The surface this minibinder covered was a mostly helical patch on a GNAT family N-acetyltransferase from an Actinomycetota bacterium. Nonpolar side chains sat there among arginines and lysines, with a tryptophan-bearing loop between the helices. Nothing here was measured: the structures and the effects on binding were all computational predictions.

The target sequence: MAPSTVVRADRADLARLTTTLARAFADDPVFHYLAPGGFDHRRATLAFRMLGINMIEHGEVWRTVGHEAAAYWAPPGKWSVPWTSVAKTVPLSVRAYRWKIPRALAFLSRIEKVHPRDPHYYLEILGTDPSEQGRGLGASLVAPILDRADDEGVGAFLESSKDTNVPYYRRFGFEVVSEIKVPIGPTIWPMWREPR

The starting binder, with 88 residues and four helices: EREIRPRYRDVLEELYGDPESADRAIRILAFAFRENGITSPEDLAGRYEEMYAEYRRYAATHSREERRAYRREPRQHIVAYRAALDLL

The two are predicted to dock like this:
Amino acid sequence: MAPSTVVRADRADLARLTTTLARAFADDPVFHYLAPGGFDHRRATLAFRMLGINMIEHGEVWRTVGHEAAAYWAPPGKWSVPWTSVAKTVPLSVRAYRWKIPRALAFLSRIEKVHPRDPHYYLEILGTDPSEQGRGLGASLVAPILDRADDEGVGAFLESSKDTNVPYYRRFGFEVVSEIKVPIGPTIWPMWREPR
Amino acid sequence: EREIRPRYRDVLEELYGDPESADRAIRILAFAFRENGITSPEDLAGRYEEMYAEYRRYAATHSREERRAYRREPRQHIVAYRAALDLL
Repeated sequence: MAPSTVVRADRADLARLTTTLARAFADDPVFHYLAPGGFDHRRATLAFRMLGINMIEHGEVWRTVGHEAAAYWAPPGKWSVPWTSVAKTVPLSVRAYRWKIPRALAFLSRIEKVHPRDPHYYLEILGTDPSEQGRGLGASLVAPILDRADDEGVGAFLESSKDTNVPYYRRFGFEVVSEIKVPIGPTIWPMWREPR
Repeated sequence: EREIRPRYRDVLEELYGDPESADRAIRILAFAFRENGITSPEDLAGRYEEMYAEYRRYAATHSREERRAYRREPRQHIVAYRAALDLL
């Protein structure tokens, strides 16, 4: 079986990719925690557009050729985005989170605190359209970046929003290193992968 | 340079974890208010109503212990909004 072709995405891809990611994350507990009134597909697409604009400018967005799956990767030194760059997403943030912006900022603060100091690639988002799962599309977006991390002698890091995804990431060498707990919200599992 | 009022400090540090995180969050929120033409408490009234409506729905389906964990959040958000308005 040939691996799926992946390409670097740009801003023109975001309309399509945010739809894919909104479907992929429809039952995500962090997304429901941050979204007003629970799941809302329109607000999910706005949130992923906000994240995608920042990642295209400061990191790497990768996709499958057919837009079935996407990954948001921050290379070493690029996971911490200047707040002035966050300002470009303010209108989308107001539409996506409305009255929950203080909660969203508190969540980001907690996520930032657990980020490792060691150089690493950061997988911010990985999602596959549910109708396309089971085809190795996620692996084609993850394995090449982990190969780069190994070639550079640096680690990789992510926060899983579901304990059921932990076995999937373990296949790539990630291990849970802590838990993030938010008020009345889900538990999140930071995971670290040593370079090989 | 305007500062966050001392009377908000404890609430915001509880919400954000430390003084530096609180300061950054409130300045981001103030910037968002300015960019969206939010200049007074009246501009936020609908957001307060949405927040309390969601809290009432949560409370209707959750235990007293679960509600206890949630009950501080409306106050925290109101304080965050007031602190951000003060920086405009």

Every mutation was in the binder, and each trial was built on and compared with the best design so far, the current lead.

In the first trial, the L15Q/E54D/E73F change was predicted to hurt binding badly. On helix 1, L15 had rested against the target's A106, which glutamine only grazed. On helix 3, the shorter D54 stayed against the target's W99 but lost the salt bridge to K100. On helix 4, F73 traded a salt bridge with the target's R103 for contact with I184. Any of these losses could have contributed.

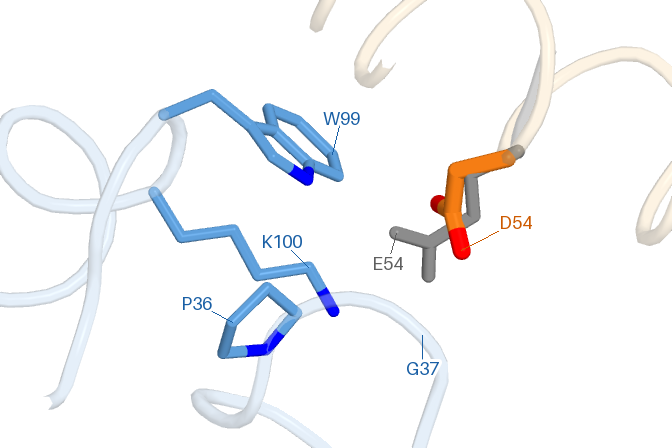
E54D beside the target's W99 and K100, with the old side chain gray, the new one orange and target residues blue. The close-ups each come from a single predicted structure, whose polar contacts are dashed; a bond that most other predictions lack is treated as absent in the text.

The next trial raised a flag on Y16D/H77A: a possible large loss of predicted affinity. Y16, on helix 1, had lain against the target's L105 and A106 and hydrogen-bonded to the P102 backbone. Aspartate kept A106 but turned to R110 for a salt bridge. On helix 4, alanine lost the histidine's contact and backbone hydrogen bond with the target's R103. The binder shifted, suggesting that one or both rings had helped seat it.

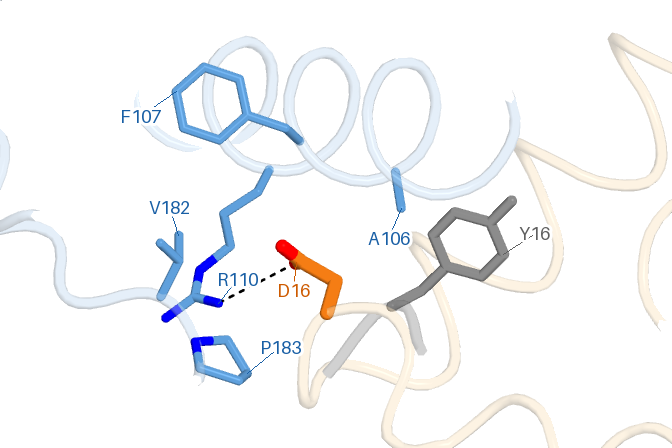
Y16D near the target's A106 and R110, with the old binder laid onto the new pose.

If I had to sum up the prediction for Y16R/D18K/A80L, it would be much worse. The model could not place this binder reliably, so only the old contacts offered clues. Y16 lost its ring, a lysine replaced the loop aspartate that had paired with the target's K113, and leucine added bulk where A80 met the target's P102. Charge repulsion and crowding were both plausible.

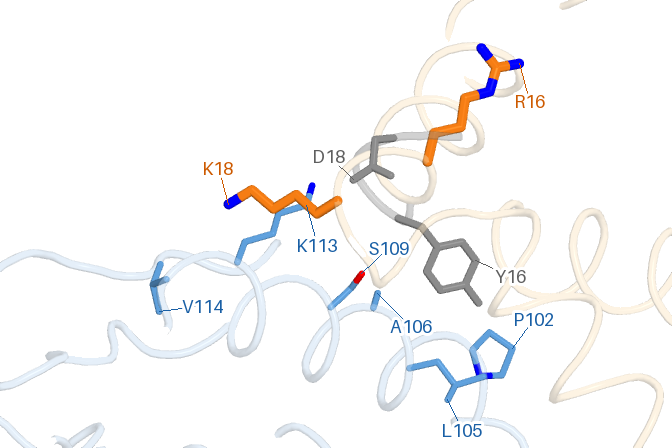
Y16R and D18K near the target's P102, L105 and K113, with the variant laid onto the earlier design's pose.

With Y16F/E54K in place, the modelled binder plausibly bound about the same. Phenylalanine held on to the target's L105 and A106 without the hydrogen bond to P102, while K54 lost touch with both W99 and K100. Apparently neither that hydrogen bond nor the K100 salt bridge was indispensable here. The starting design remained the current lead.

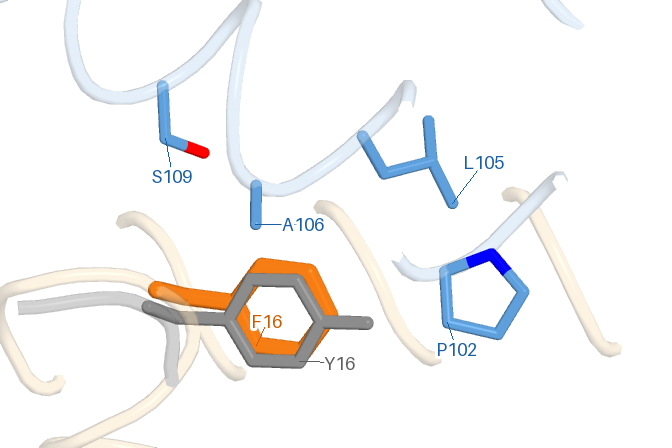
Y16F beside the target's P102, L105 and A106.

The L15W/E50L change was predicted to be roughly neutral for binding. Tryptophan reached beyond the target's A106 to P102 and R103, although the binder's H77 no longer nestled against R103. On helix 3, L50 kept the target's W99 but gave up a salt bridge to R98. Gains and losses may have cancelled, and neither mutation was kept.

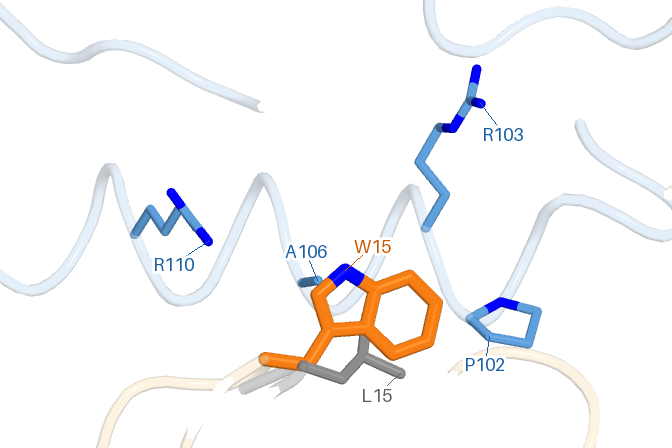
L15W beside the target's P102, R103 and A106.

The flag on Y16M/E54M was a possible drop in computed affinity. Methionine at 16 touched the target's L105 and A106, much as phenylalanine had, but with a flexible chain in place of a flat ring. M54 touched the target's K100 without pairing with its charge, and binder positions 50, 51 and 54 all lost W99. Either the missing ring or the looser hold on W99 might have mattered.

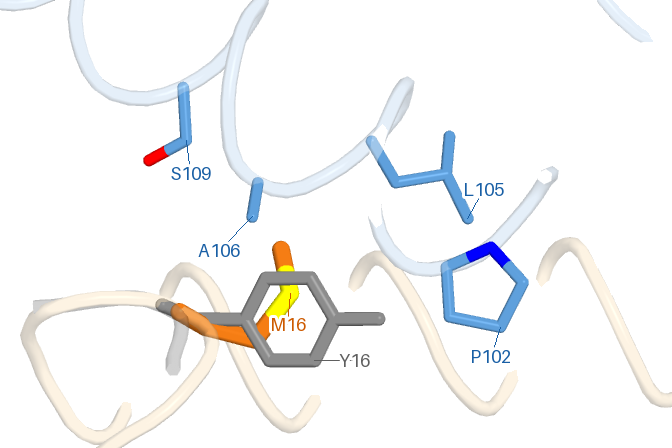
Y16M beside the target's P102, L105 and A106.

Summed up briefly, E14Y/H77K was far worse in the prediction. No dependable complex emerged. E14, on helix 1, had made no lasting contact, whereas H77 had fitted against the target's W99, P102 and R103. I suspected the lysine, which replaced a compact ring with a positive charge beside an arginine, but it was not tested alone.

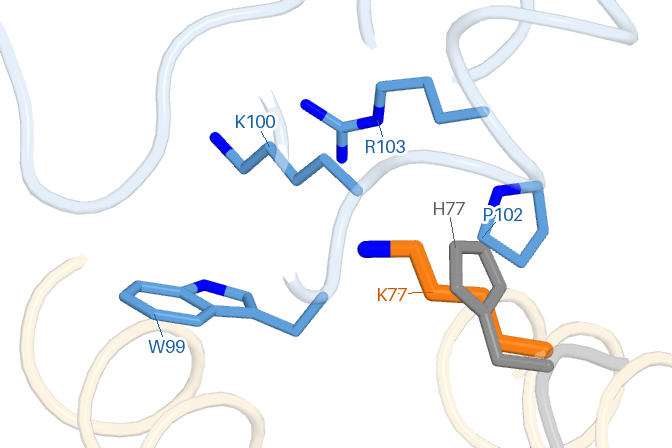
H77K among the target's W99, K100, P102 and R103.

With L15M/E73K, the binder plausibly bound much more weakly in the model. Its position on the target was again uncertain. Methionine was a mild replacement for the leucine on the target's A106, while K73 reversed the charge facing R103. Repulsion there seemed the likelier explanation.

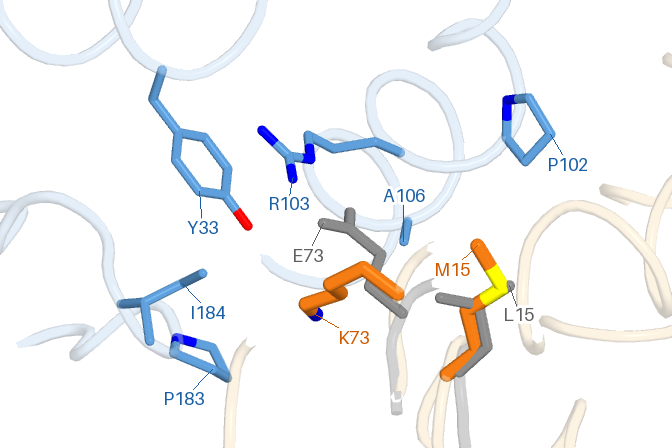
L15M and E73K near the target's P102, R103 and A106.

The S21N/R47L/Y70F change was predicted to help binding. On helix 3, R47 had touched the target's W99 while sitting close to the like charge of R98. Leucine lay against both, probably relieving repulsion, and the binder's E54 gained hydrogen bonds to the target's W99 and G37 backbone. N21, on helix 2, lost serine's hydrogen bond to the target's S109, and F70, on helix 4, lost tyrosine's to R103 while keeping I184. The credit could not be divided, and all three went forward in the current lead.

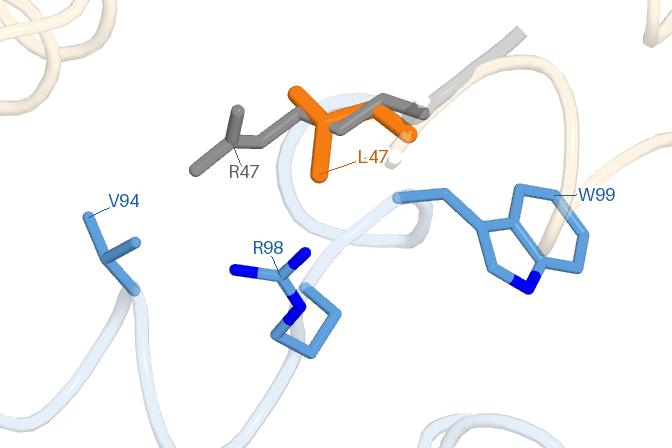
R47L beside the target's V94, R98 and W99.

I28S/F31W/A69V drew a flag for a possible loss of predicted affinity. On helix 2, I28 had spanned the target's W83 and L105, but the small, polar serine only brushed L105. W31 kept the target's A87 and V90 yet also lost W83. On helix 4, V69 made fuller contact with the target's I184, which apparently did not make up for uncovering W83.

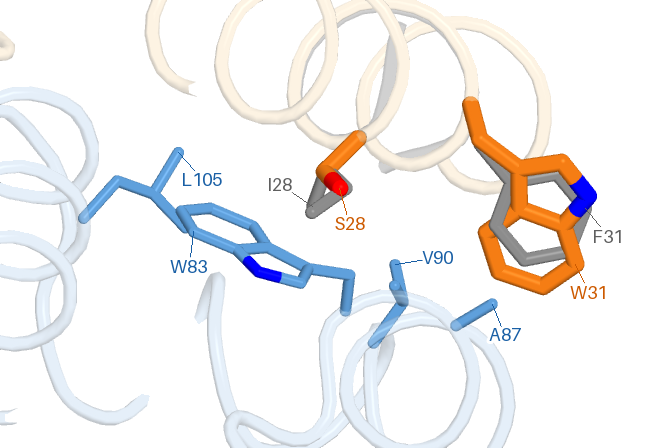
F31W and I28S beside the target's W83, A87, V90 and L105.

My summary of the forecast for E50L/Y58R/Y81R would be much worse. The model found no convincing placement. E50L, which removed the salt bridge to the target's R98, had been tolerated earlier, and Y58 had only skimmed the target's I184. Y81, however, had lain against the target's W99 and P102 and hydrogen-bonded to the W99 backbone. Losing that ring while adding positive charges near a basic surface was a plausible cause.

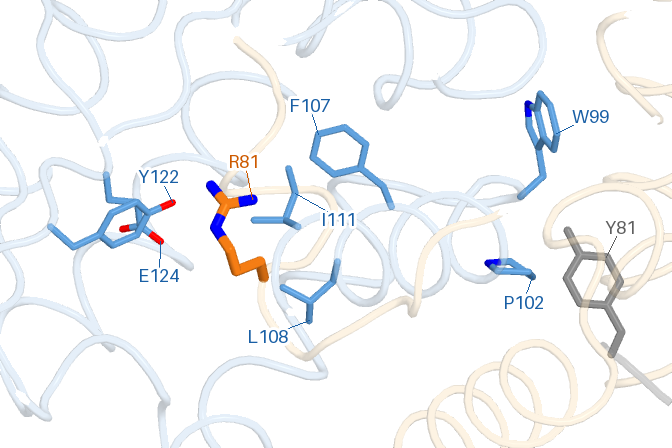
Y81R with the target's W99, P102 and F107, the variant laid onto the earlier design's pose.

Carrying Y16F/N21T, the binder was expected to hold the target about as well as the current lead did. Phenylalanine preserved contact with the target's P102, L105 and A106, again suggesting that the ring mattered more than the hydroxyl. T21, like the asparagine before it, only skirted the target near S109. Neither was retained.

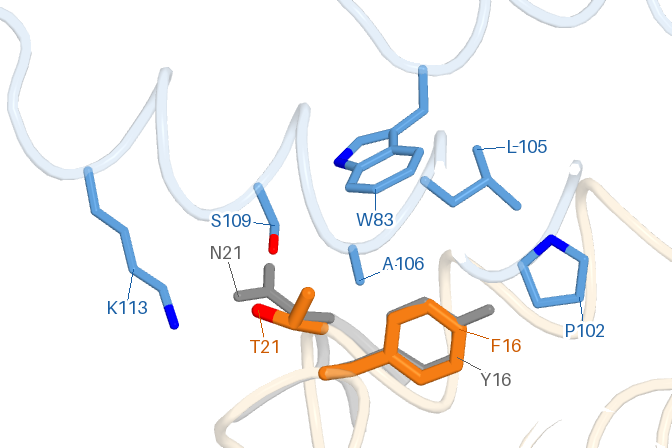
Y16F and N21T near the target's P102, L105, A106 and S109.

The Y16W/A32V/E73R change hurt predicted binding severely. Tryptophan reproduced the tyrosine's contacts, and V32, on helix 2, settled against the target's V90. R73, though, left the target's R103 for P183 and I184, and the binder's H77 lost its hydrogen bond to the R103 backbone. Every replacement of E73 had now accompanied a large loss, which pointed toward that salt bridge, although other mutations always came along.

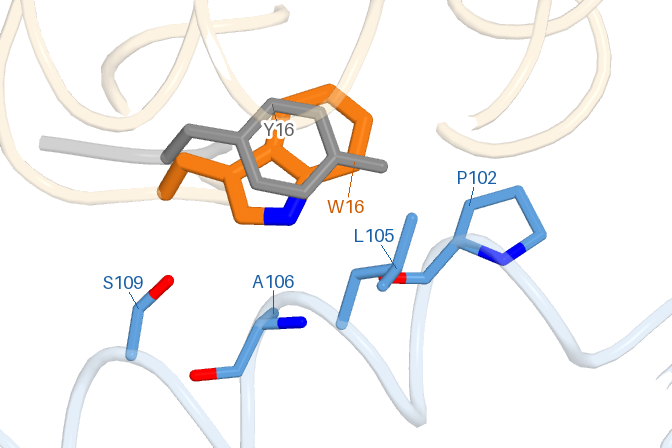
Y16W beside the target's P102, L105 and A106.

On Y16R/N36D, the flag was a possible steep fall in modelled affinity. Arginine kept none of the tyrosine's hold on the target's P102, L105 and A106. On helix 2, D36 scarcely reached the target's V94, where asparagine had rested. The binder moved, and its R24 lost a salt bridge to the target's E112. Both mutations put charge against nonpolar surface, probably a poor match.

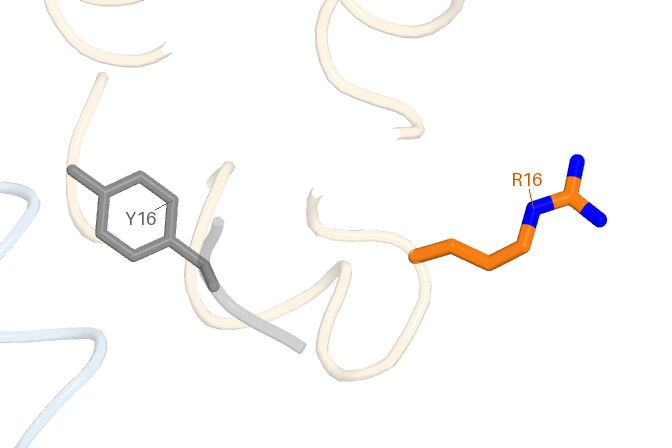
Y16R, with the old binder laid onto the new pose and no target residue close enough to be drawn.

In a word, the prediction for A25N/F31L was better. On helix 2, N25 kept alanine's contact with the target's L105 and added a hydrogen bond to S109. L31 covered the target's W83, A87 and V90, as phenylalanine had. Nearby, the binder's R24 gained a hydrogen bond to S109, while its E35 and N36 engaged the target's P91. The helix seemed better seated, whichever mutation was responsible, and both joined the current lead.

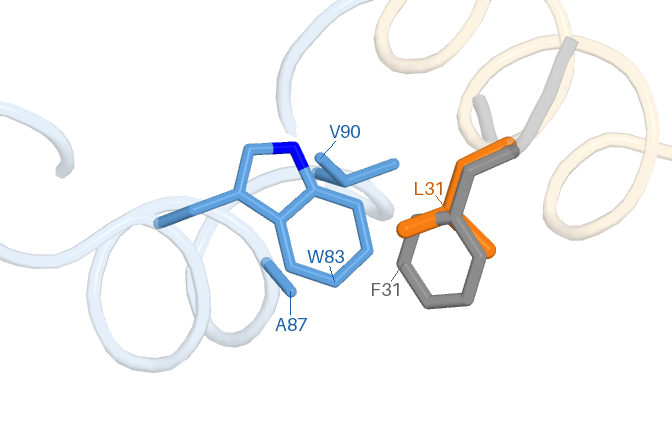
F31L beside the target's W83, A87 and V90.

With L15F/R34K/S40T, the computed binding was plausibly about the same. Phenylalanine added the target's P102 to leucine's contact with A106, echoing the earlier tryptophan. Binder positions 34 and 40 stayed clear of the target before and after. The extra contact brought no evident benefit, and the current lead stood.

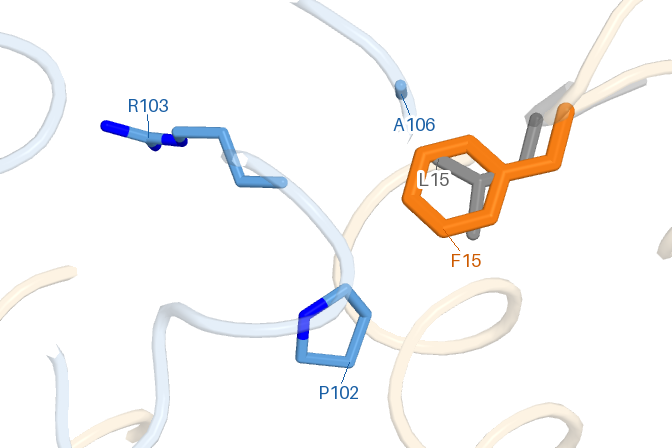
L15F beside the target's P102, R103 and A106.

The L29Y/E54N change was predicted to damage binding heavily. On helix 2, tyrosine kept leucine's contact with the target's I101 and added P102, but the binder's I28 lost L105, and its R24 and N36 lost their new hydrogen bonds. N54 still touched the target's W99, without the hydrogen bonds to W99 and G37 or the K100 salt bridge. Since E54K had been tolerated in the starting design, either the larger ring had unsettled helix 2 or E54 had become more important.

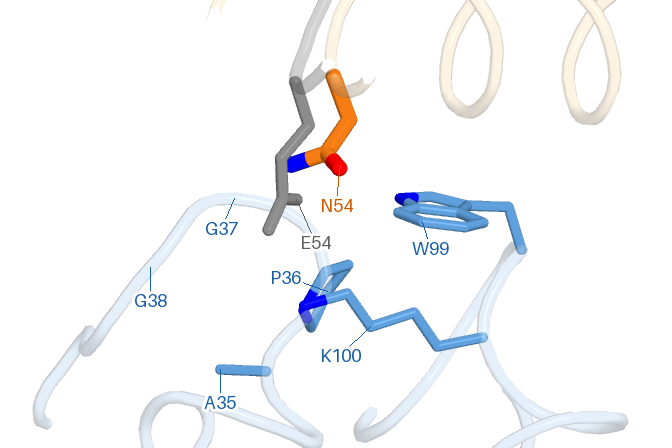
E54N beside the target's G37, W99 and K100.

The best design overall carried S21N/A25N/F31L/R47L/Y70F. It was predicted to bind far better than the start, with a confidently modelled interface.

Its sequence: EREIRPRYRDVLEELYGDPENADRNIRILALAFRENGITSPEDLAGLYEEMYAEYRRYAATHSREERRAFRREPRQHIVAYRAALDLL

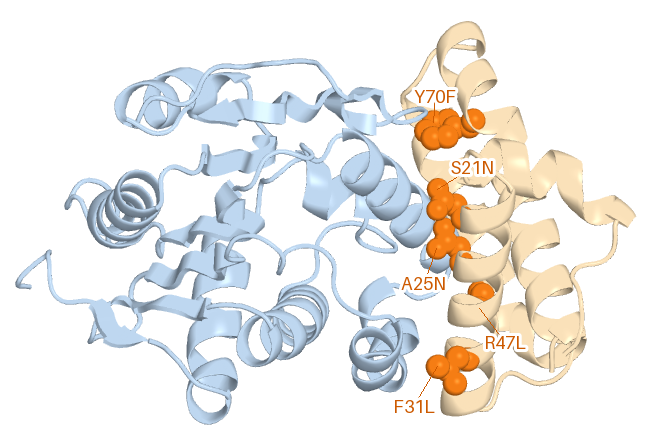
The whole final complex, with the target pale blue, the binder pale orange and the side chains that differ from the start as orange spheres.

So what did this target want? With the caution that mutations always came in groups, the predictions favored tyrosine or phenylalanine at binder position 16, over the target's P102, L105 and A106, and keeping H77 and Y81 against its W99 and P102. They favored aliphatic side chains at binder positions 28, 29 and 31, covering the target's W83, A87, V90, I101 and L105, and a leucine at 47 beside its R98 and W99. Among polar contacts, they favored the binder's N25 toward the target's S109, E73 opposite R103 and, less certainly, E54 beside K100. Binder position 15 accepted larger rings without clear gain. The predictions argued against charge at binder position 16, against uncovering the target's W83, and against placing lysine or arginine opposite its basic residues, especially R103.